# Substitutions in a minibinder against a Mesorhizobium response regulator domain

The target is a response regulatory domain-containing protein from Mesorhizobium, and the sequence shown may be a single domain of it. The binding site is a mostly helical surface with an adjoining loop, where nonpolar side chains lie among charged ones.

Target sequence: MVTTVFIVDDHPLLLRGLADLIARDSGYRVIGTALDGRSALTMIRQDLPDVAVINLNMPGFSGLDLAFELGKETPTTRCVMLTAGASQSQLYEVIKAGVAGIVLKEAAIGTLLRCIHRVAAGGHWLPAEIVGEVLGSHSTSALRKTP

The starting design is a helical minibinder of 79 residues: DSEEEREEELQSDFFKFFKKFAQDGSPFDEDNKDGAIQFIRRYAASKGASEEEAEEFVVVFLRLARMLYDALKDEKEEQ

Predicted complex (target, then binder):
């Protein structure tokens, strides 16, 4: 069974690199890509990929905006948010949007396929940095400023 | 400032609660979930959240706890 993946990132070289990384595993197929969130929303509505890998910070219609809309309209498409870093408020909003996974761009080469595998199976993915902070006896930065 | 100190203590107690809740698999145990939801609501209210904001926070909290539980399970399996 082949898991279908859609990738959204406004950086063309990174987008191509991510597509190549995912395509190396015959269990996955990249069925589409987009350079902006509005184009991605239109294409995902039609193509209904199993997993959408979405860059958080995009100009205009952001990755967060896209995840919110997908959660309302295409809940069978599970979202993985890709980010260079997450503030407490961004983490709160990403979780509120109902994304299934969060991957840091610096760790994407080593972790993205594992994340997609777990998410496609109905699971969730958190960056190791956030897990360590939550489990540390006095480190709780992800939740300290939650309203 | 004693108000600031009280808020820090409540926040610390909440994070201890969250970590234990997520580690014990409580997002999947209905007996613990109901009590946890009431505690989460009270915490949000103590921060000035409206009823609507408190319910939103419950949803976010439970999602984060499940994500953390999945991450911890994966670490155990890798060891």
């Amino acid at each position: 069974m082949v898991t279908t993946v859609f990738i959204v990132d406004d950086h063309p070289l990174l987008l191509r690199g991510l597509a190549d990384l995912i395509a190396r595993d015959s269990g996955y197929r990249v069925i589409g890509t987009a350079l902006d969130g509005r184009s991605a929303l239109t294409m995902i509505r039609q193509d209904l990929p199993d997993v959408a890998v979405i860059n958080l910070n995009m100009p205009g219609f952001s990755g967060l905006d896209l995840a919110f809309e997908l959660g309302k309209e295409t809940p069978t498409t599970r979202c993985v948010m890709l980010t260079a870093g997450a503030s407490q408020s961004q983490l709160y909003e990403v979780i509120k949007a109902g994304v299934a996974g969060i991957v840091l761009k610096e760790a994407a080469i080593g972790t993205l396929l594992r994340c997609i595998h777990r998410v496609a199976a109905g699971g969730h993915w958190l960056p190791a940095e956030i897990v360590g902070e939550v489990l540390g006896s006095h480190s709780t930065s992800a939740l300290r400023k939650t309203p | 400032d004693s108000e600031e100190e009280r808020e820090e203590e409540l926040q610390s107690d909440f994070f201890k609660f969250f970590k234990k809740f997520a580690q014990d698999g409580s997002p999947f145990d209905e007996d613990n979930k109901d009590g946890a939801i009431q505690f989460i609501r009270r915490y949000a209210a103590s921060k000035g959240a409206s009823e609507e904001e408190a319910e939103e926070f419950v949803v976010v909290f439970l999602r984060l706890a499940r994500m953390l539980y999945d991450a911890l399970k994966d670490e155990k399996e890798e060891q």

All structures and binding effects described here are computed, and none is an experimental finding.

The starting binder uses its third helix. Its Val60, Leu64 and Met67 cover a nonpolar patch around target Ile95 and Leu126, while its Glu56, Asp74 and Glu78 pair with target Lys96, Arg118 and Arg114, respectively. Each candidate is made from the incumbent, the best design so far, and compared with it. Substitutions always refer to the binder.

## R63W + E78N

Against the incumbent, R63W + E78N is predicted to bind far more weakly. The candidate has no reliable docked structure. In the incumbent, binder Arg63 hydrogen-bonds to the backbone of target Ile95 and Lys96, and binder Glu78 forms a salt bridge with target Arg114. Tryptophan lacks arginine's multiple hydrogen-bond donors and asparagine is uncharged, so either substitution could be responsible.

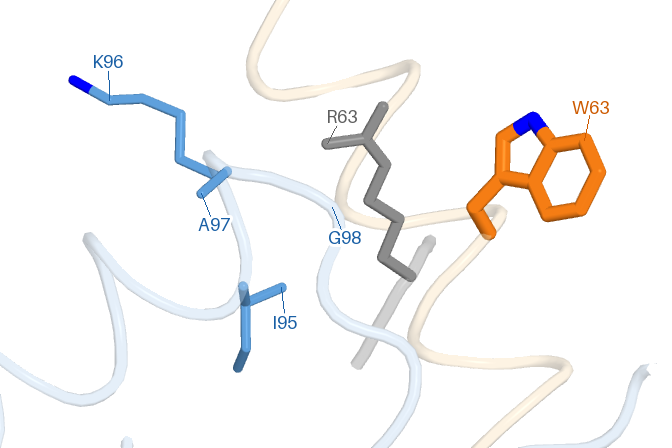
R63W, overlaid on the earlier pose, near target Ile95, Lys96 and Gly98, with the old side chain gray, the new one orange and target residues blue. Each close-up shows one of several predicted models, with close polar atoms joined by dashes; some don't hold up in repeat predictions, and the text doesn't count them.

## R63Q + D70E

Predicted binding after R63Q + D70E is weaker. Again the binder cannot be placed with confidence. Glutamine is shorter than arginine and may not reach the target backbone, while glutamate lengthens a side chain that hydrogen-bonds to target His124. Replacing Arg63 is common to both candidates so far, which points tentatively to that position.

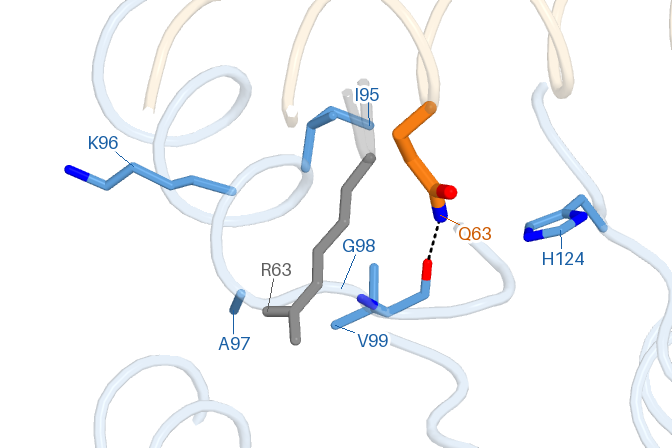
R63Q beside target Ile95, Lys96, Gly98 and His124.

## F15N + V60Y

The F15N + V60Y candidate's engagement with the target likely fades. Its binding mode is unresolved. Binder Val60 sits against target Tyr92, Ile95 and Lys96, where tyrosine demands more room. Phe15, on the binder's first helix, has no persistent target contact, but a polar replacement might disturb the fold.

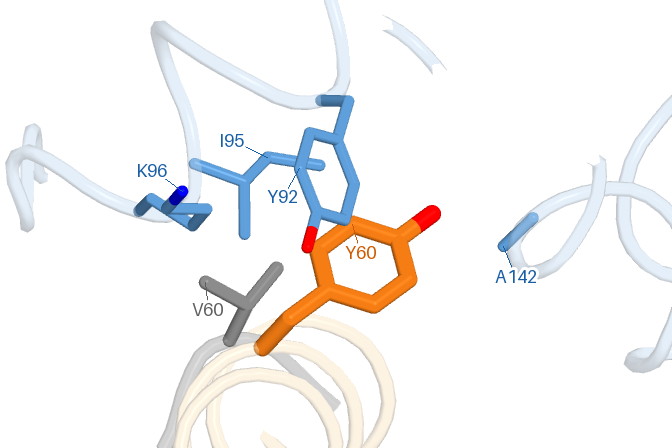
V60Y among target Tyr92, Ile95 and Lys96.

## V60Y + A71W

V60Y + A71W is expected to leave the complex about as stable as before, so the incumbent stays. Binder Tyr60 keeps valine's partners. Where Ala71 only grazes target Arg118, Trp71 lies against target Trp125 and Val131 and hydrogen-bonds to the Leu126 backbone. Binder Glu75 replaces Asp74 in the salt bridge to Arg118, and Glu56 loses its packing on target Lys96. Tyrosine can thus fit at position 60, suggesting that F15N harms the previous candidate, unless Trp71 is masking a cost here.

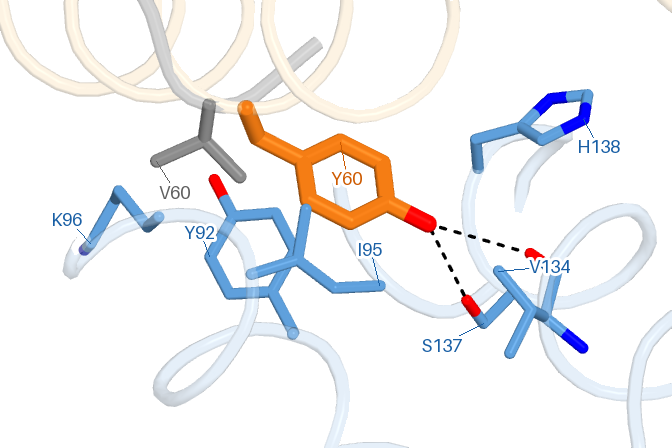
V60Y with target Tyr92, Ile95, Lys96 and Val134.

## L64H + R66I

With L64H + R66I, modelled binding deteriorates sharply relative to the incumbent. No dependable pose emerges. Binder Leu64 normally rests on target Ile95 and Leu126, a nonpolar setting that probably suits histidine poorly. Isoleucine may also fail to reproduce the contact of the long Arg66 side chain with target His124.

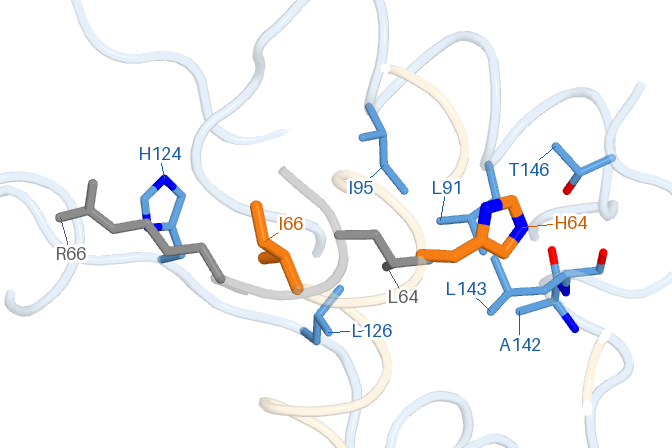
L64H and R66I, overlaid on the earlier pose, near target Ile95, His124 and Leu126.

## F18I + D70E

The F18I + D70E candidate is predicted to be an improved binder and becomes the incumbent. Binder Glu70 keeps aspartate's hydrogen bond to target His124, adds one to that residue's backbone and touches Gly123, plausibly through its extra reach. Ile18 only brushes target Val134, but the pose shifts and the first helix joins the interface: binder Gln11 and Phe14 meet target Tyr92, and Phe15 meets Gln88. Neither substitution is isolated, although the presence of D70E here makes R63Q the likelier cause of the earlier setback.

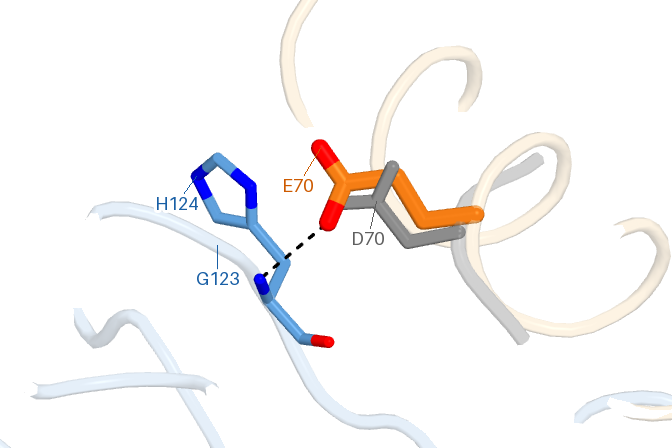
D70E next to target Gly123 and His124.

## L68W + E70Q

Compared with the incumbent, L68W + E70Q has weaker predicted binding. Binder Leu68 nestles among target Leu126, Val131, Val134 and Leu135, whereas the larger tryptophan retains only Val131 and Leu135 as the pose moves. Gln70 still touches target His124 but loses glutamate's hydrogen bonds. Both poorer packing and lost polar contacts may contribute.

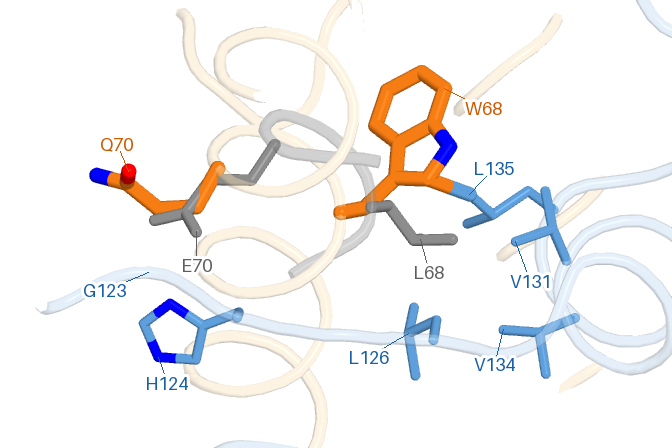
L68W and E70Q with target His124, Leu126, Val131, Val134 and Leu135.

## F15S + V60I

Computed binding after F15S + V60I is much weaker. The model finds no convincing placement. In the incumbent, binder Phe15 spans target Gln88, Leu91, Tyr92 and Val134, a surface that serine is too small to cover. V60I adds little bulk at a position that has accommodated tyrosine, so loss of the ring is the more probable cause.

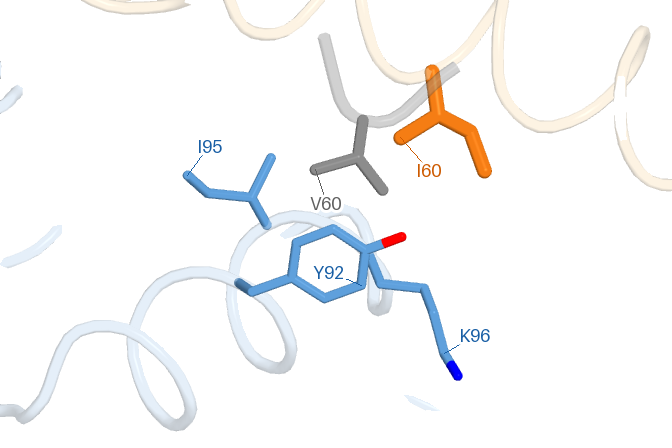
V60I, overlaid on the earlier pose, near target Tyr92, Ile95 and Lys96.

## A22Y + D74W

The A22Y + D74W candidate's engagement with the target likely intensifies, and both substitutions are carried forward. Binder Tyr22 packs against target Leu135, which alanine scarcely reaches. Trp74 stays against target Arg118 but gives up aspartate's salt bridge, while binder Glu78 pairs with target Arg114. The added nonpolar contact is a plausible source of the gain, though the substitutions are not separated.

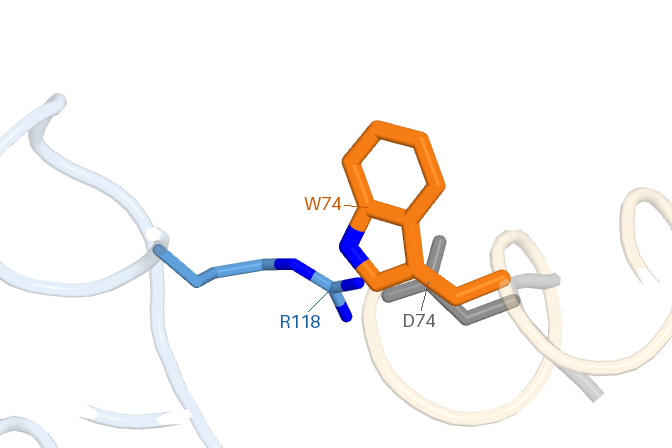
D74W beside target Arg118.

## Q11H + W74D

Q11H + W74D is expected to strengthen the complex greatly, making this the new incumbent. Binder Gln11 contacts only target Tyr92, whereas His11 lies against Ser89, Tyr92 and Glu93 and hydrogen-bonds to Ser89. A ring with polar atoms appears well matched to this mixed surface. Asp74 restores the salt bridge with target Arg118, so tryptophan is dispensable there, and the gain may come from either change or both.

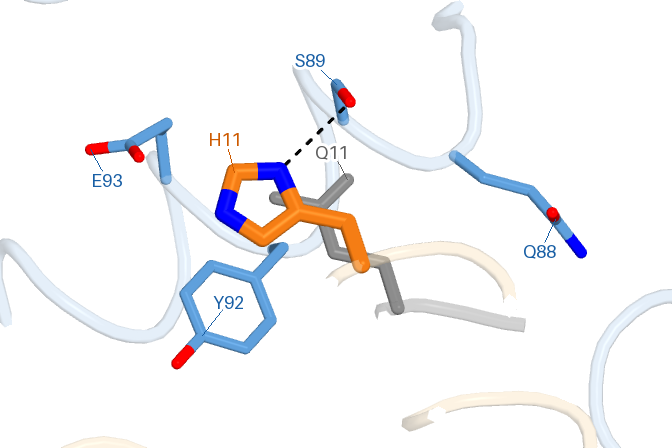
Q11H among target Gln88, Ser89, Tyr92 and Glu93.

## E3R + L64F

With E3R + L64F, predicted binding falls far below the incumbent's. Binder position 3 has no lasting target contact in either form. Phe64 extends leucine's contact with target Ile95 to Leu126 and Val134, but binder Leu68 loses target Leu135. The ring may crowd its neighbors, or the charge reversal may act indirectly; the contacts alone do not explain so large a decline.

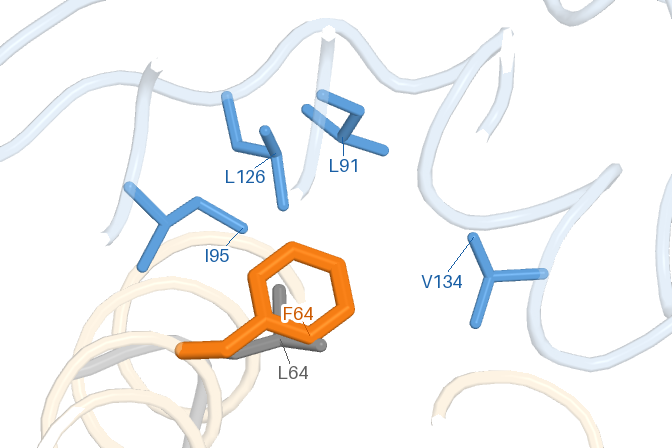
L64F near target Leu91, Ile95, Leu126 and Val134.

## F17L + D34A

The F17L + D34A candidate is modelled as a roughly equivalent binder and is not retained. Position 17 on the binder's first helix and position 34 on its second make no consistent target contact before or after, which fits the neutral result.

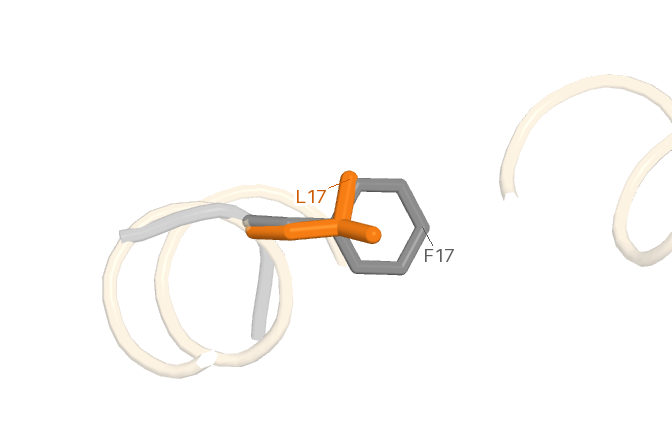
F17L, with no target residue close enough to be drawn.

## E56P + R63E

Against the incumbent, E56P + R63E is far weaker in predicted binding. Binder Pro56 loses the salt bridge with target Lys96 and may distort the third helix. Glu63 cannot donate arginine's hydrogen bonds to the backbone of target Ile95 and Lys96. The pose shifts, and both new side chains make only marginal contact.

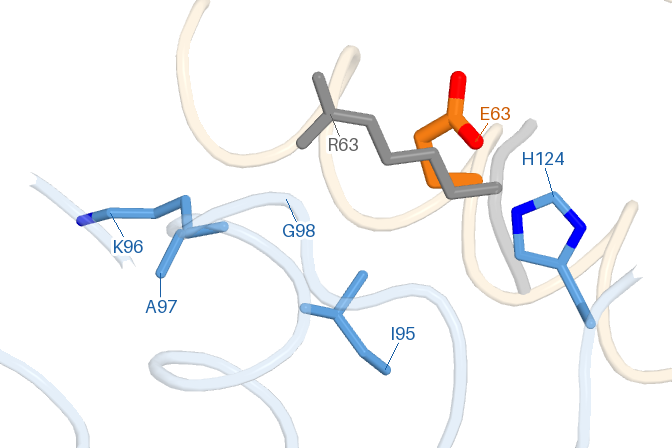
R63E with target Ile95, Lys96, Gly98 and His124.

## H11F + D74S

Modelled binding after H11F + D74S is much weaker. Binder Phe11 keeps target Tyr92 but loses Ser89 and Glu93, and binder Phe14 and Phe15 lose their hold on Tyr92. Ser74 offers target Arg118 a hydrogen bond in place of a salt bridge. Since an earlier candidate advances without that bridge, the loss of histidine's polar ring is the stronger suspect.

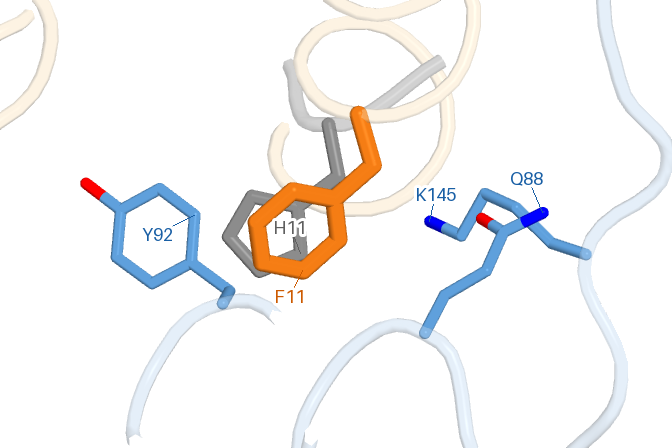
H11F, with the old binder overlaid on the new pose, near target Gln88 and Tyr92.

## E8K + H11Q

The E8K + H11Q candidate's engagement with the target likely fades substantially. Binder Glu8 only skims target Ser89, and Lys8 has no stable contact. Gln11 touches target Tyr92 and hydrogen-bonds to Glu93 but loses Ser89. Because Asp74 is intact, the result supports a role for His11 itself, although the charge reversal may contribute.

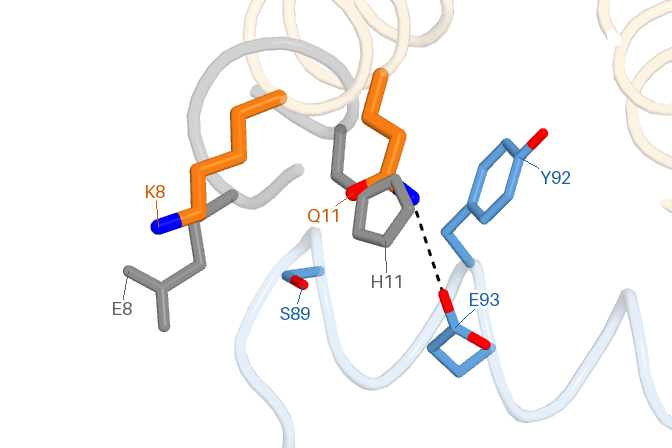
E8K and H11Q near target Ser89, Tyr92 and Glu93.

## E8L + M67F

E8L + M67F is expected to leave the complex essentially unchanged, and the incumbent stands. Binder Leu8 reaches target Thr146. Phe67 keeps methionine's contacts with target His124 and Leu126 and trades Ile102 for Ala100 and Trp125. Elsewhere, binder Glu70 gains a salt bridge with target Arg118, but Leu68 loses target Leu126 and Glu7 approaches the like-charged target Glu93. These effects may cancel.

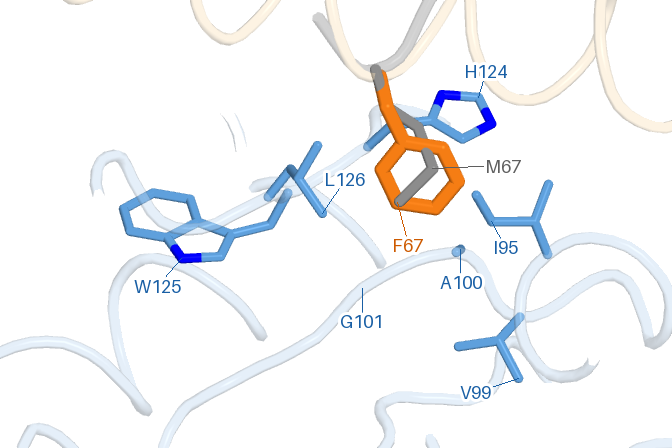
M67F among target Ala100, His124, Trp125 and Leu126.

## H11D + F15V

With H11D + F15V, computed binding deteriorates steeply. The candidate has no well-defined position on the target. Aspartate replaces the binder's His11 ring with a negative charge where target Glu93 could repel it, and valine is probably too short to cover target Leu91, Tyr92 and Val134 as Phe15 does.

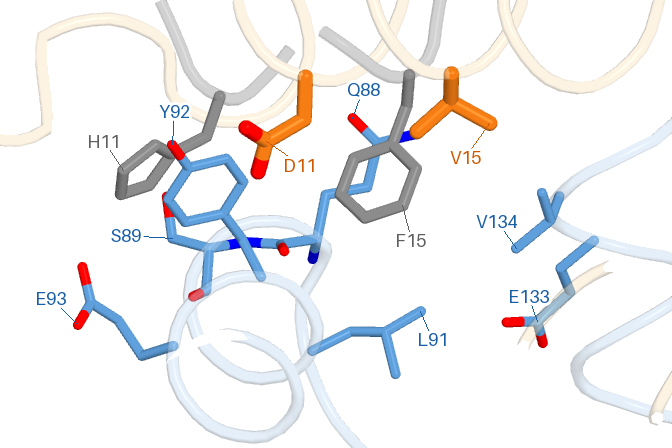
H11D and F15V, overlaid on the earlier pose, near target Ser89, Leu91, Tyr92, Glu93 and Val134.

## E8D + L68Q

The E8D + L68Q candidate is predicted to be a severely impaired binder. Binder Asp8, like glutamate, has only glancing contact with target Ser89. Gln68 loses target Leu126 and sets a polar amide against Val131 and Leu135. Shielding that amide from water without a hydrogen-bond partner is the likelier cost.

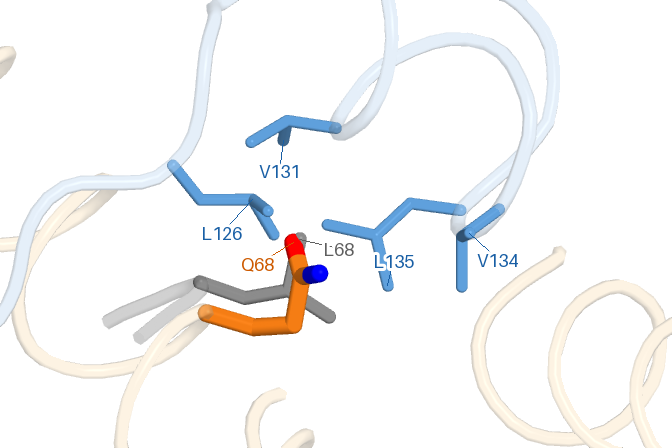
L68Q with target Leu126, Val131, Val134 and Leu135.

## L64T + R66K

Compared with the incumbent, L64T + R66K is predicted to bind far more weakly. Binder Thr64 still meets target Ile95, and Lys66 still meets target His124. Binder Lys19 and Gln23 gain contacts with target Val134 and Leu135, respectively, while Arg63 loses target Gly98. These changes do not clearly account for the decline, though the smaller, more polar threonine may fill the nonpolar patch less well.

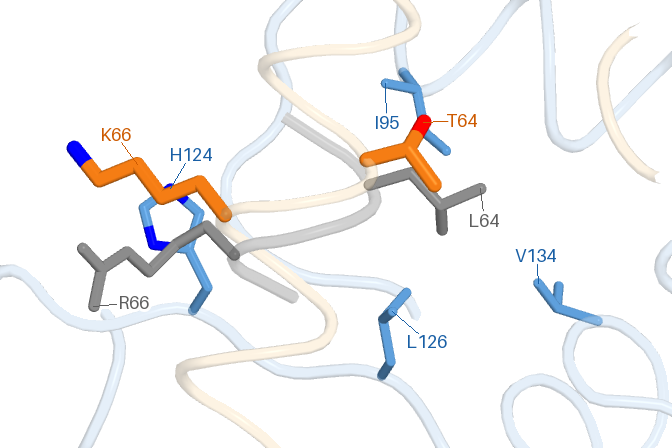
L64T and R66K near target Ile95, His124, Leu126 and Val134.

## Final design and what the predictions favor

The best design is the Q11H + W74D candidate, which differs from the start by Q11H + F18I + A22Y + D70E. It has a confidently modelled interface and far stronger predicted binding than the starting design.

Final sequence: DSEEEREEELHSDFFKFIKKFYQDGSPFDEDNKDGAIQFIRRYAASKGASEEEAEEFVVVFLRLARMLYEALKDEKEEQ

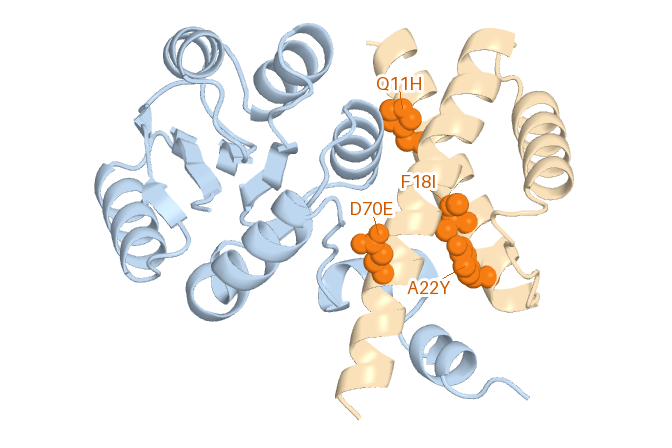
The final complex, with the target pale blue, the binder pale orange and side chains that differ from the start shown as orange spheres.

The predictions favor a binder that engages this target with both its first and third helices, although the paired substitutions make each preference an inference. On the first helix, they favor histidine at position 11 against target Ser89, Tyr92 and Glu93, and a large nonpolar ring at 15 over Leu91, Tyr92 and Val134. Binder Phe14 and Tyr22 extend this contact along target Tyr92 and Leu135.

On the third helix, they favor leucines at 64 and 68 against the target's nonpolar patch, with some latitude for aromatic side chains at 60 and 67. Around that core, binder Arg63 donates hydrogen bonds to the backbone of target Ile95 and Lys96, while binder Arg66 packs against target His124 and Glu70 hydrogen-bonds to it. Acidic residues at 56 and 74 complement target Lys96 and Arg118, though position 74 also tolerates tryptophan.

The predictions argue against replacing His11 or Arg63, shrinking Phe15, and placing either polar or bulky aromatic side chains at 64 and 68. Extra contacts alone do not ensure stronger predicted binding, particularly when they displace existing ones.